# Shaping a minibinder against ribosomal protein uL23

The target is uL23, a protein of the large ribosomal subunit, here from Alphaproteobacteria. Its site spans helices, strands and loops, with hydrophobic side chains lying beside basic residues and accessible backbone.

Target sequence: MSKKKEEMKIAGKHYEMIRKPIITEKSMKGSEFGHVTFQVPLDANKTEIKEAVEALFKVTVLSVNTVVVKGKVKSFRGVQGKRSDYKKAIVKLAEGNSIDITVGV

Starting minibinder, 87 residues: SERKRRKVREYVERFLEVVDRIPGLSEKQIAFAREILEMALNGGPPQEIRIKMYILLLNLMKKKKFAPYIQEMSDIIEGVYDVIRAQ

Computed backbone of the complex, before any changes:
């Protein structure tokens, strides 16, 4: 069984680009239509995300949308506490491309 | 390290316990899950194992019938990421 884009080099920066999955009703529904959603580094740009997804998952990416989600600010007696912001990436795979399971090495 | 690989194996075993509860998996999906477990048992590269776990998760997310299992699998994969980073 051959891999799509087998010759792309995987680097450590690719692994660091894809952090944790984002599981919501929207992301689950989007996955039915070839969209996958990840948490990515705040400083990641769309090109970096596209390259990582293509290298790690051996697919062709049609587009990447990013959204910065602001951490919730908590105030306690006038002192602000804050949670970290994070960036999510909604990645659309090209038609006919899916993240494919392959058996064997 | 040996400790890190042991922890990754434990997470992979938990992941496979979830997979074993999923009705209606294809032979290909089952074989892929077994491959992940085999890699973990043989001390394979943790980041590669994590990405294979992601690949199975994303494959299953395409079908509504697998939805009840997705969050639990996702939490386990996040645990693997945390183990890799804990260094």
């Amino acid at each position: 069984m051959s891999k799509k884009k087998e010759e792309m080099k995987i680097a450590g920066k690719h692994y660091e680009m894809i952090r944790k999955p984002i599981i919501t009703e929207k992301s689950m529904k989007g996955s039915e239509f070839g969209h996958v959603t990840f948490q990515v580094p705040l400083d990641a740009n769309k090109t970096e995300i596209k390259e990582a997804v293509e290298a790690l998952f051996k697919v062709t990416v049609l587009s990447v949308n990013t959204v910065v989600v602001k951490g919730k600010v908590k105030s306690f007696r006038g002192v602000q506490g804050k949670r970290s912001d994070y960036k999510k990436a909604i990645v659309k795979l090209a038609e006919g491309n899916s993240i494919d399971i392959t058996v064997g090495v | 390290s040996e400790r890190k690989r042991r922890k990754v194996r434990e997470y992979v075993e938990r992941f496979l316990e979830v997979v074993d509860r999923i009705p209606g998996l294809s032979e290909k999906q089952i074989a892929f899950a077994r491959e992940i477990l085999e890699m973990a048992l043989n001390g394979g590269p943790p980041q590669e194992i994590r990405i294979k776990m992601y690949i199975l998760l994303l494959n299953l997310m395409k079908k509504k019938k697998f939805a009840p299992y997705i969050q639990e699998m996702s939490d386990i994969i996040e645990g693997v990421y945390d183990v890799i980073r804990a260094q």

All structures and binding outcomes here are computed, not measured. Each round makes replacements in the baseline, the best design so far. Spelled-out residue names belong to the binder, and three-letter names, such as Phe57, to the target.

## Across the binding face

Round 1. Does the binder bind better with lysine 28 to glutamate, glutamate 35 to lysine and isoleucine 70 to lysine?

Result: No, predicted binding is about the same. The binder's second helix gives up hydrogen bonds to the target backbone at Ile101 and Gly104, while lysine 70, on its fourth helix, gains one at Ile23. The pose shifts, and the changes may offset each other.

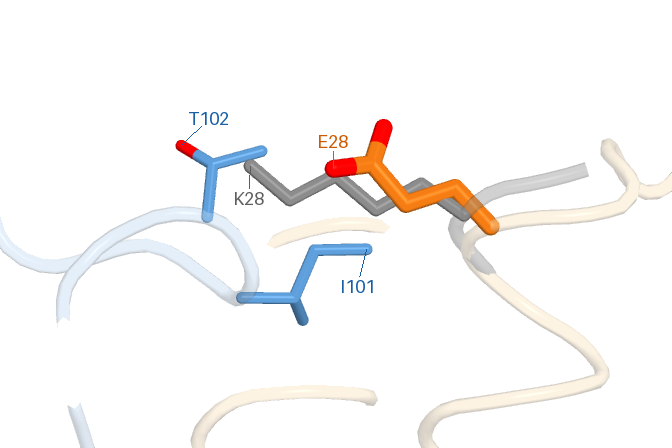
Lysine 28 (gray, old binder laid onto the new pose) to glutamate (orange), with target Ile101 and Thr102 (blue). The close-ups each come from a single predicted structure, whose polar contacts are dashed; the description keeps to bonds found in a majority of the models.

Round 2. Is the variant with isoleucine 51 to valine and isoleucine 55 to leucine better, worse or the same as the baseline?

Result: About the same, as modelled. On the third helix, valine still meets target Tyr15, Leu56 and Phe57. Leucine keeps Phe57 but leaves Ile99 and Ile101. The starting design remains the baseline.

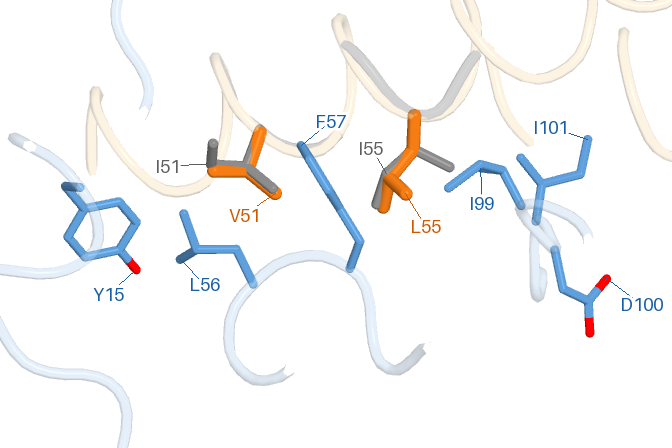
Isoleucine 51 to valine and isoleucine 55 to leucine, with target Tyr15, Phe57 and Ile99.

Round 3. Do isoleucine 55 to tryptophan and glutamate 78 to aspartate leave binding unchanged?

Result: No, predicted binding goes up, and both replacements enter the baseline. Tryptophan keeps target Phe57 and Ile99, trades Ile101 for Lys58, and hydrogen-bonds to the Asp100 backbone, which isoleucine's side chain cannot do. The shorter aspartate touches Lys20 but loses the salt bridge. Neither replacement can be credited alone.

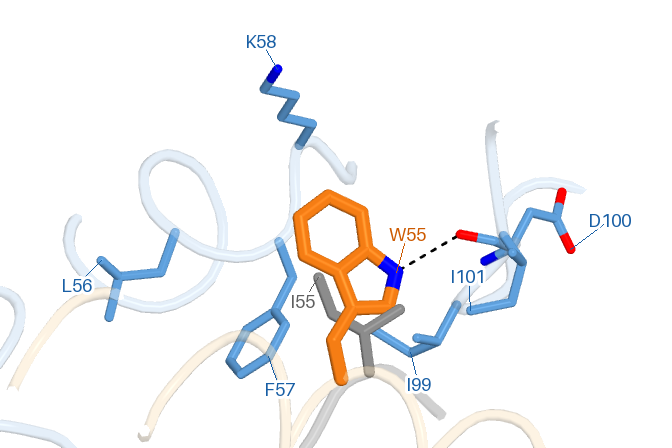
Isoleucine 55 to tryptophan, with target Phe57, Lys58, Ile99 and Asp100.

Round 4. Is binding worse or better with glutamate 48 to aspartate and isoleucine 51 to serine?

Result: Far worse, by prediction. Aspartate gains a hydrogen bond to target Tyr15, but the small, polar serine scarcely reaches Tyr15, Leu56 and Phe57. Uncovering this hydrophobic patch probably costs more than the bond repays.

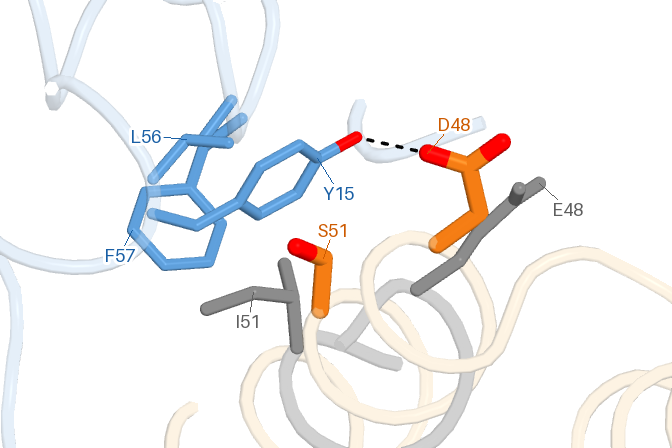
Glutamate 48 to aspartate and isoleucine 51 to serine, with target Tyr15, Leu56 and Phe57.

Round 5. What's the verdict on methionine 61 to glutamine and tyrosine 81 to glutamate?

Result: Unfavorable, with weaker predicted binding. Glutamine loses methionine's contact with target Ile23. Glutamate, despite its complementary charge, loses tyrosine's packing and hydrogen bond with Arg19. Both positions may need their nonpolar surface.

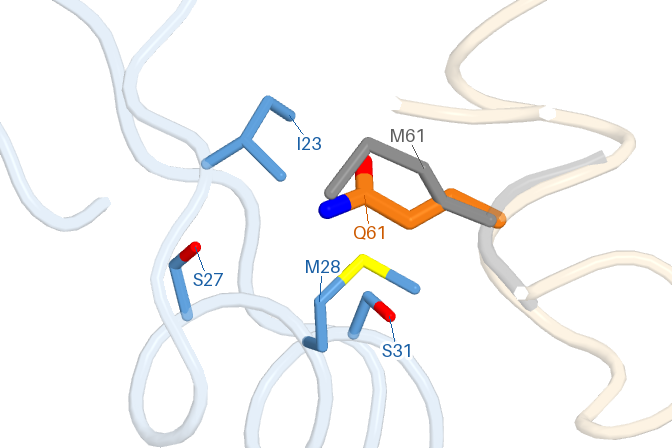
Methionine 61 to glutamine, with target Ile23, Met28 and Ser31.

## The target's strands and their surroundings

Round 6. Does the binder do better with phenylalanine 32 to leucine and leucine 58 to phenylalanine?

Result: No, computed binding is about the same. Leucine 32 keeps target Ile101 but loses Val105. The new ring at 58 keeps Val36, Phe57 and Ile99 but loses Phe38. Both positions seem to tolerate another hydrophobic shape.

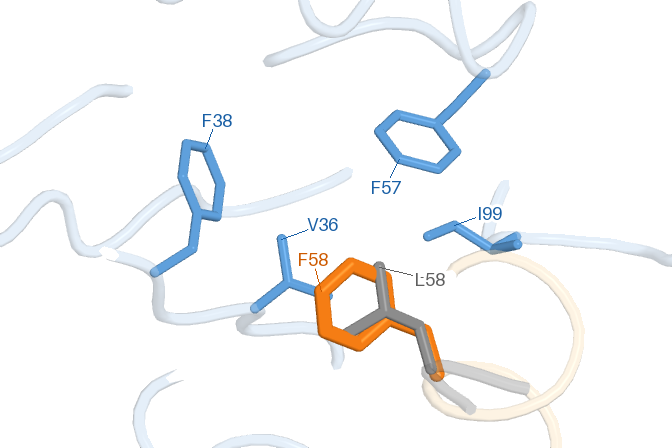
Leucine 58 to phenylalanine, with target Val36, Phe38, Phe57 and Ile99.

Round 7. Is the variant with glutamate 35 to lysine, tyrosine 54 to isoleucine and serine 74 to asparagine better, worse or the same?

Result: Better in the prediction, and all three are carried forward. Isoleucine keeps only target Pro21 and Phe57 from tyrosine's wider footprint. Asparagine hydrogen-bonds to the Pro21 backbone, and lysine 35 finds no lasting partner. Aspartate 78 now forms salt bridges with Arg19 and Lys20, perhaps because a smaller residue at 54 lets the fourth helix settle against this strand.

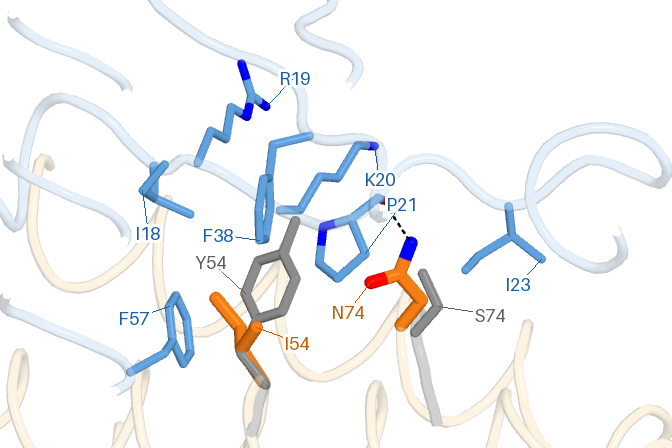
Tyrosine 54 to isoleucine and serine 74 to asparagine, with target Lys20, Pro21, Ile23 and Phe57.

Round 8. Do glutamine 29 to alanine, arginine 50 to valine and asparagine 74 to glutamine leave binding unchanged?

Result: No, predicted binding falls sharply. Alanine still touches target Ile101, but valine cannot make arginine's hydrogen bonds to the backbone of Tyr15, Ile18 and Arg19. The longer glutamine 74 misses the bond to Pro21. The pose shifts, possibly because both polar attachments go together.

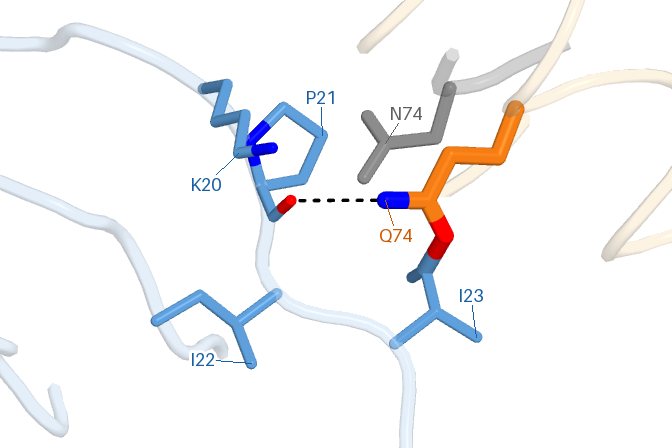
Asparagine 74 to glutamine, with target Pro21 and Ile23.

Round 9. Is binding worse or better with lysine 28 to arginine and leucine 57 to phenylalanine?

Result: Worse, as modelled. Arginine rests on target Thr102, which lysine only grazes. Phenylalanine keeps Pro21 and extends to Ile23, while methionine 61 loses Ile23 and its backbone bond to Ser31. The ring may crowd its neighbor.

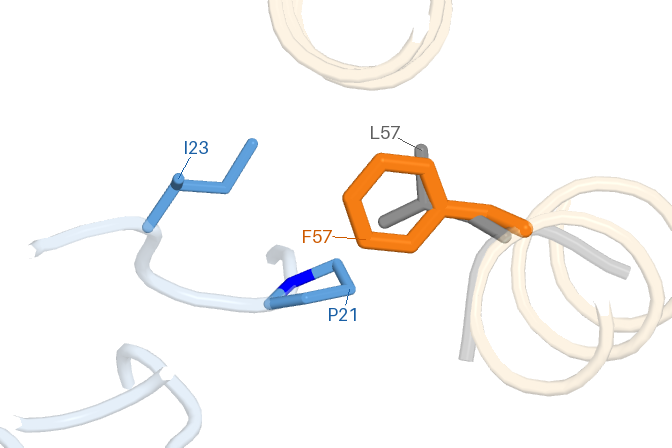
Leucine 57 to phenylalanine, with target Pro21 and Ile23.

Round 10. What's the verdict on glutamine 47 to leucine, isoleucine 54 to tyrosine and asparagine 59 to tryptophan?

Result: Unfavorable, with much weaker binding expected. Leucine keeps target Tyr15, while tryptophan forfeits asparagine's bond to the Ile99 backbone. Tyrosine bonds to the Arg19 backbone but leaves Phe57. Asparagine 74 also loses its bond to Pro21, and aspartate 78 its bridge to Arg19.

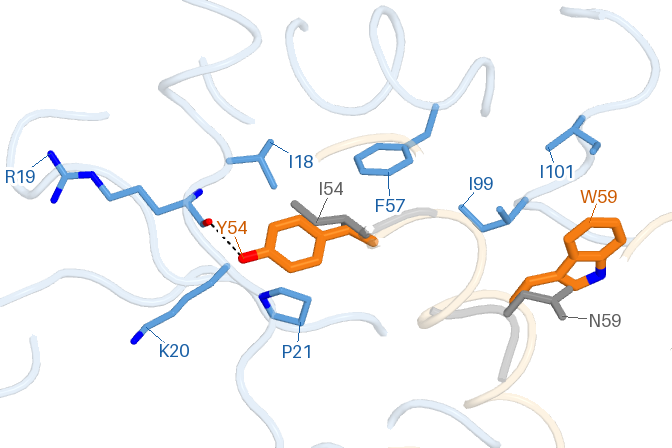
Isoleucine 54 to tyrosine and asparagine 59 to tryptophan, with target Arg19, Pro21, Ile99 and Ile101.

Round 11. Does the binder bind better with isoleucine 54 to valine and leucine 58 to tryptophan?

Result: No, the prediction is about the same. Valine preserves the contacts with target Pro21 and Phe57. Tryptophan leaves Pro21 and reaches Val53 and Leu93, so a longer reach does not automatically bring a gain.

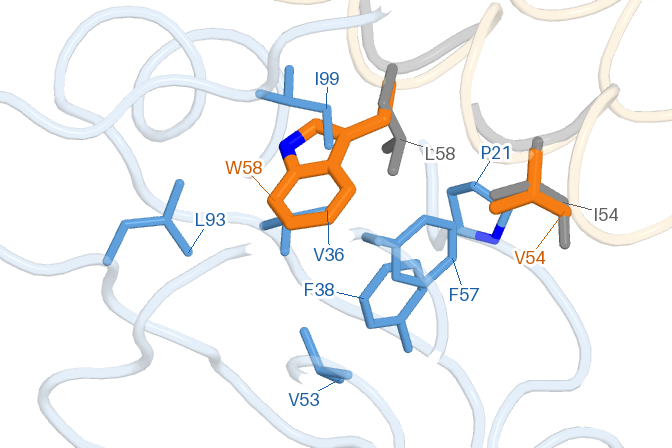
Isoleucine 54 to valine and leucine 58 to tryptophan, with target Pro21, Val53, Phe57 and Leu93.

Round 12. Is the variant with glutamine 47 to methionine and aspartate 78 to glutamine better, worse or the same?

Result: Worse, as computed. Methionine keeps target Tyr15, but neutral glutamine cannot form aspartate's salt bridges with Arg19 and Lys20. Aspartate 82 loses its bridge to Arg19 too. This basic pair appears to favor acidic partners.

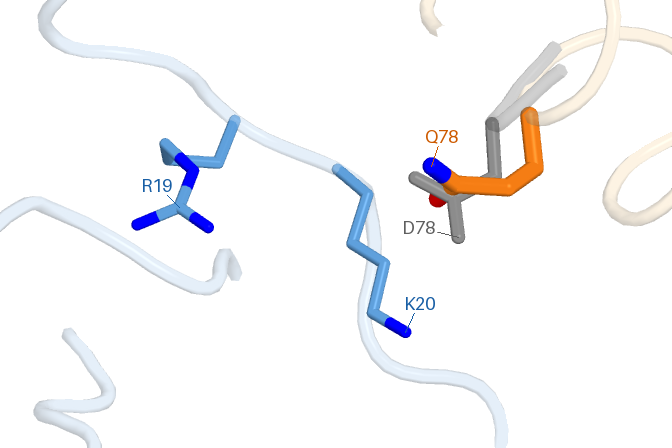
Aspartate 78 to glutamine, with target Arg19 and Lys20.

Round 13. Do glutamate 48 to isoleucine and isoleucine 54 to tyrosine leave binding unchanged?

Result: No, predicted binding drops steeply. Isoleucine 48 makes fuller contact with target Tyr15, and tyrosine again bonds to the Arg19 backbone. As in round 10, asparagine 74 loses its Pro21 bond and aspartate 78 its Arg19 bridge. The repetition suggests that tyrosine's bulk disturbs those pairings.

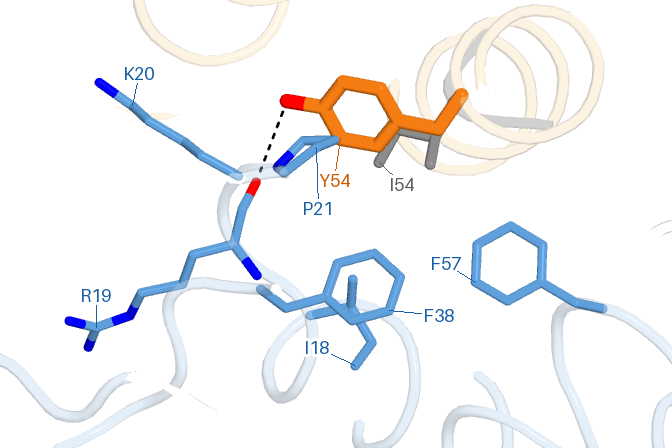
Isoleucine 54 to tyrosine, with target Arg19, Lys20, Pro21 and Phe57.

## The flanking loops and helices

Round 14. Is binding worse or better with phenylalanine 32 to leucine and arginine 50 to alanine?

Result: Far worse, by prediction. Leucine loses target Val105, and alanine loses arginine's backbone bonds. The bridges from aspartates 78 and 82 to Arg19 also disappear. Since leucine 32 is tolerated in round 6, alanine is the likelier cause.

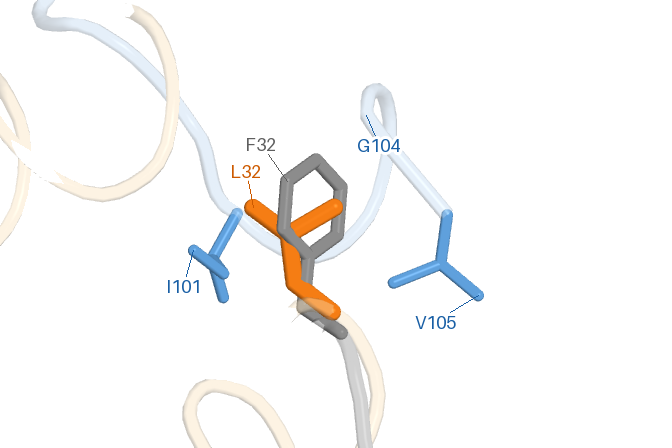
Phenylalanine 32 to leucine, with target Ile101, Gly104 and Val105.

Round 15. What's the verdict on tryptophan 55 to isoleucine and isoleucine 70 to phenylalanine?

Result: Favorable, with stronger predicted binding, and both join the baseline. Isoleucine 55 surrenders tryptophan's backbone bond and lies against target Phe57, Asp100 and Ile101. Asp100 gains a hydrogen bond from asparagine 59 and a salt bridge from lysine 62. Phenylalanine keeps Ile23 and Met28, perhaps covering them more fully. Either change could contribute.

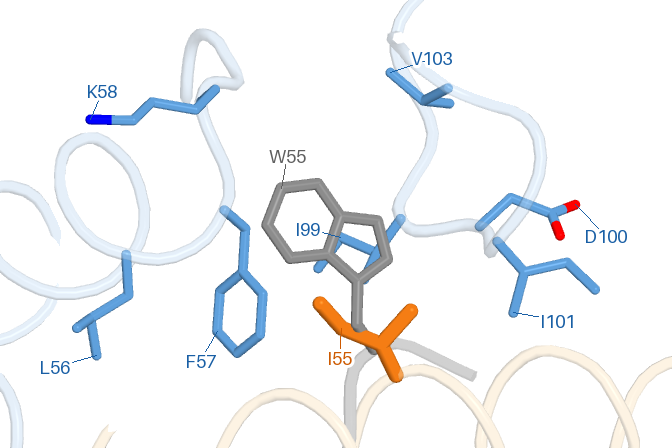
Tryptophan 55 to isoleucine, with target Phe57, Asp100 and Ile101.

Round 16. Does the binder do better with isoleucine 55 to phenylalanine and leucine 57 to isoleucine?

Result: No, modelled binding is worse. Phenylalanine adds target Ile99 and Gly104, but asparagine 59 loses its bond to Asp100. Isoleucine 57, branching nearer the backbone than leucine, only brushes Pro21. These losses may outweigh the added packing.

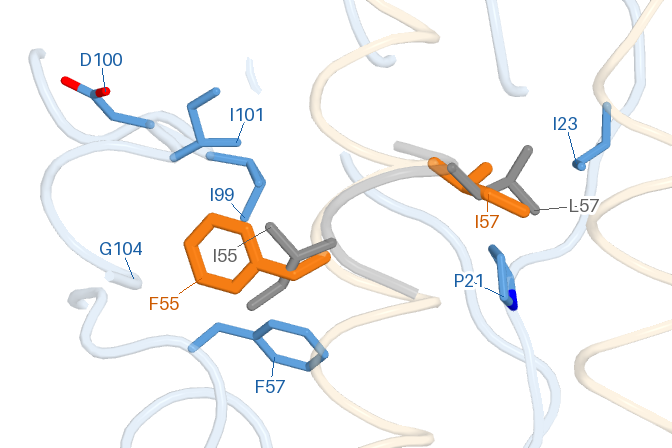
Isoleucine 55 to phenylalanine and leucine 57 to isoleucine, with target Pro21, Ile99, Asp100 and Gly104.

Round 17. Is the variant with isoleucine 55 to lysine and phenylalanine 70 to leucine better, worse or the same?

Result: About the same, as computed. Lysine retains only target Phe57, while leucine still covers Ile23 and Met28. Position 55 appears fairly permissive, although new packing elsewhere, including alanine 67 against Met28, may compensate.

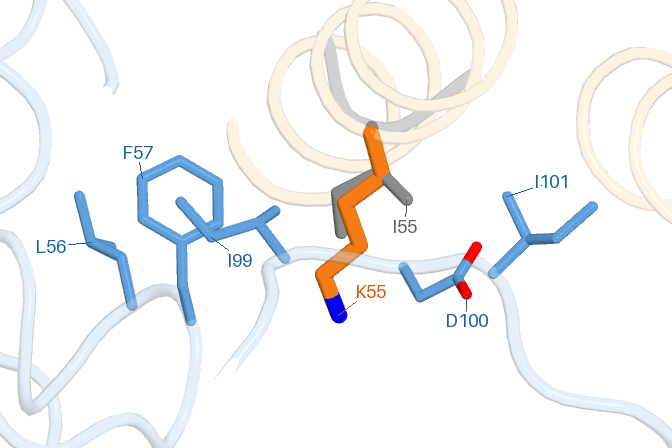
Isoleucine 55 to lysine, with target Phe57, Asp100 and Ile101.

Round 18. Do glutamate 48 to aspartate and arginine 50 to asparagine leave binding unchanged?

Result: Yes, predicted binding is essentially unchanged. Arginine's backbone bonds vanish and asparagine finds no steady partner, while aspartate hydrogen-bonds to target Tyr15. That bond may compensate, but the contacts do not fully explain why losing arginine is tolerated here.

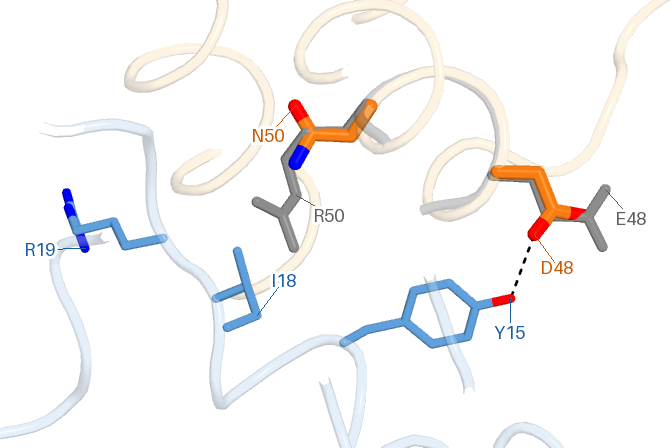
Glutamate 48 to aspartate and arginine 50 to asparagine, with target Tyr15, Ile18 and Arg19.

Round 19. Is binding worse or better with glutamate 48 to methionine, arginine 50 to leucine and asparagine 74 to aspartate?

Result: Worse, by prediction. Methionine settles against target Tyr15, but leucine loses arginine's backbone bonds. Aspartate gains a salt bridge with Lys20 yet, lacking asparagine's hydrogen donor, loses the bond to Pro21. Tyrosine 81 also parts from Glu16.

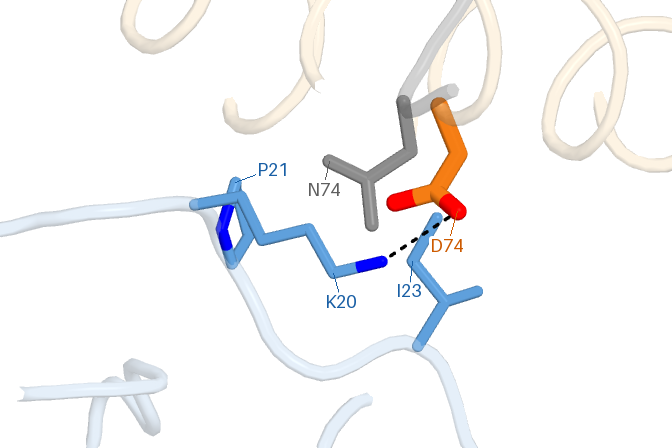
Asparagine 74 to aspartate, with target Lys20, Pro21 and Ile23.

## The whole interface

The best design is the one from round 15, predicted to bind far better than the start, with a confidently modelled interface. It differs from the start by lysine 35, isoleucine 54, phenylalanine 70, asparagine 74 and aspartate 78.

Final sequence: SERKRRKVREYVERFLEVVDRIPGLSEKQIAFARKILEMALNGGPPQEIRIKMIILLLNLMKKKKFAPYFQEMNDIIDGVYDVIRAQ

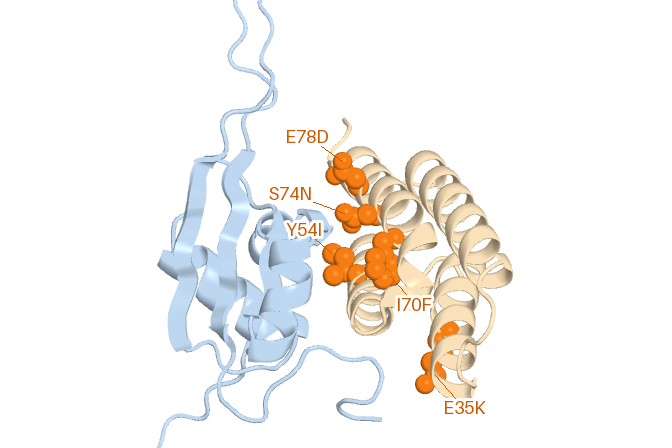
The final complex, with the target pale blue, the binder pale orange and side chains that differ from the start as orange spheres.

So what does this target want? Because replacements come in groups, each preference is an inference. The predictions favor a hydrophobic face on the binder's third helix: isoleucine or valine at 51 against target Tyr15, Leu56 and Phe57, the same compact types at 54 against Pro21 and Phe57, leucine at 57, leucine or an aromatic residue at 58, and methionine at 61. Position 55 accepts several side chains, and phenylalanine or leucine at 70 suits Ile23 and Met28.

Around that face, they favor well-placed polar groups: asparagine 74 for the Pro21 backbone, aspartate 78 for Arg19 and Lys20, tyrosine 81 beside Arg19, and asparagine 59 and lysine 62 for Asp100. Arginine 50 holds the target backbone, though asparagine there is tolerated alongside aspartate 48.

The predictions disfavor designs with serine at 51, a nonpolar residue at 50, phenylalanine or isoleucine at 57, glutamine or aspartate at 74, or a lost charge at 78. Once asparagine 74 and aspartate 78 are in place, they also weigh heavily against tyrosine at 54.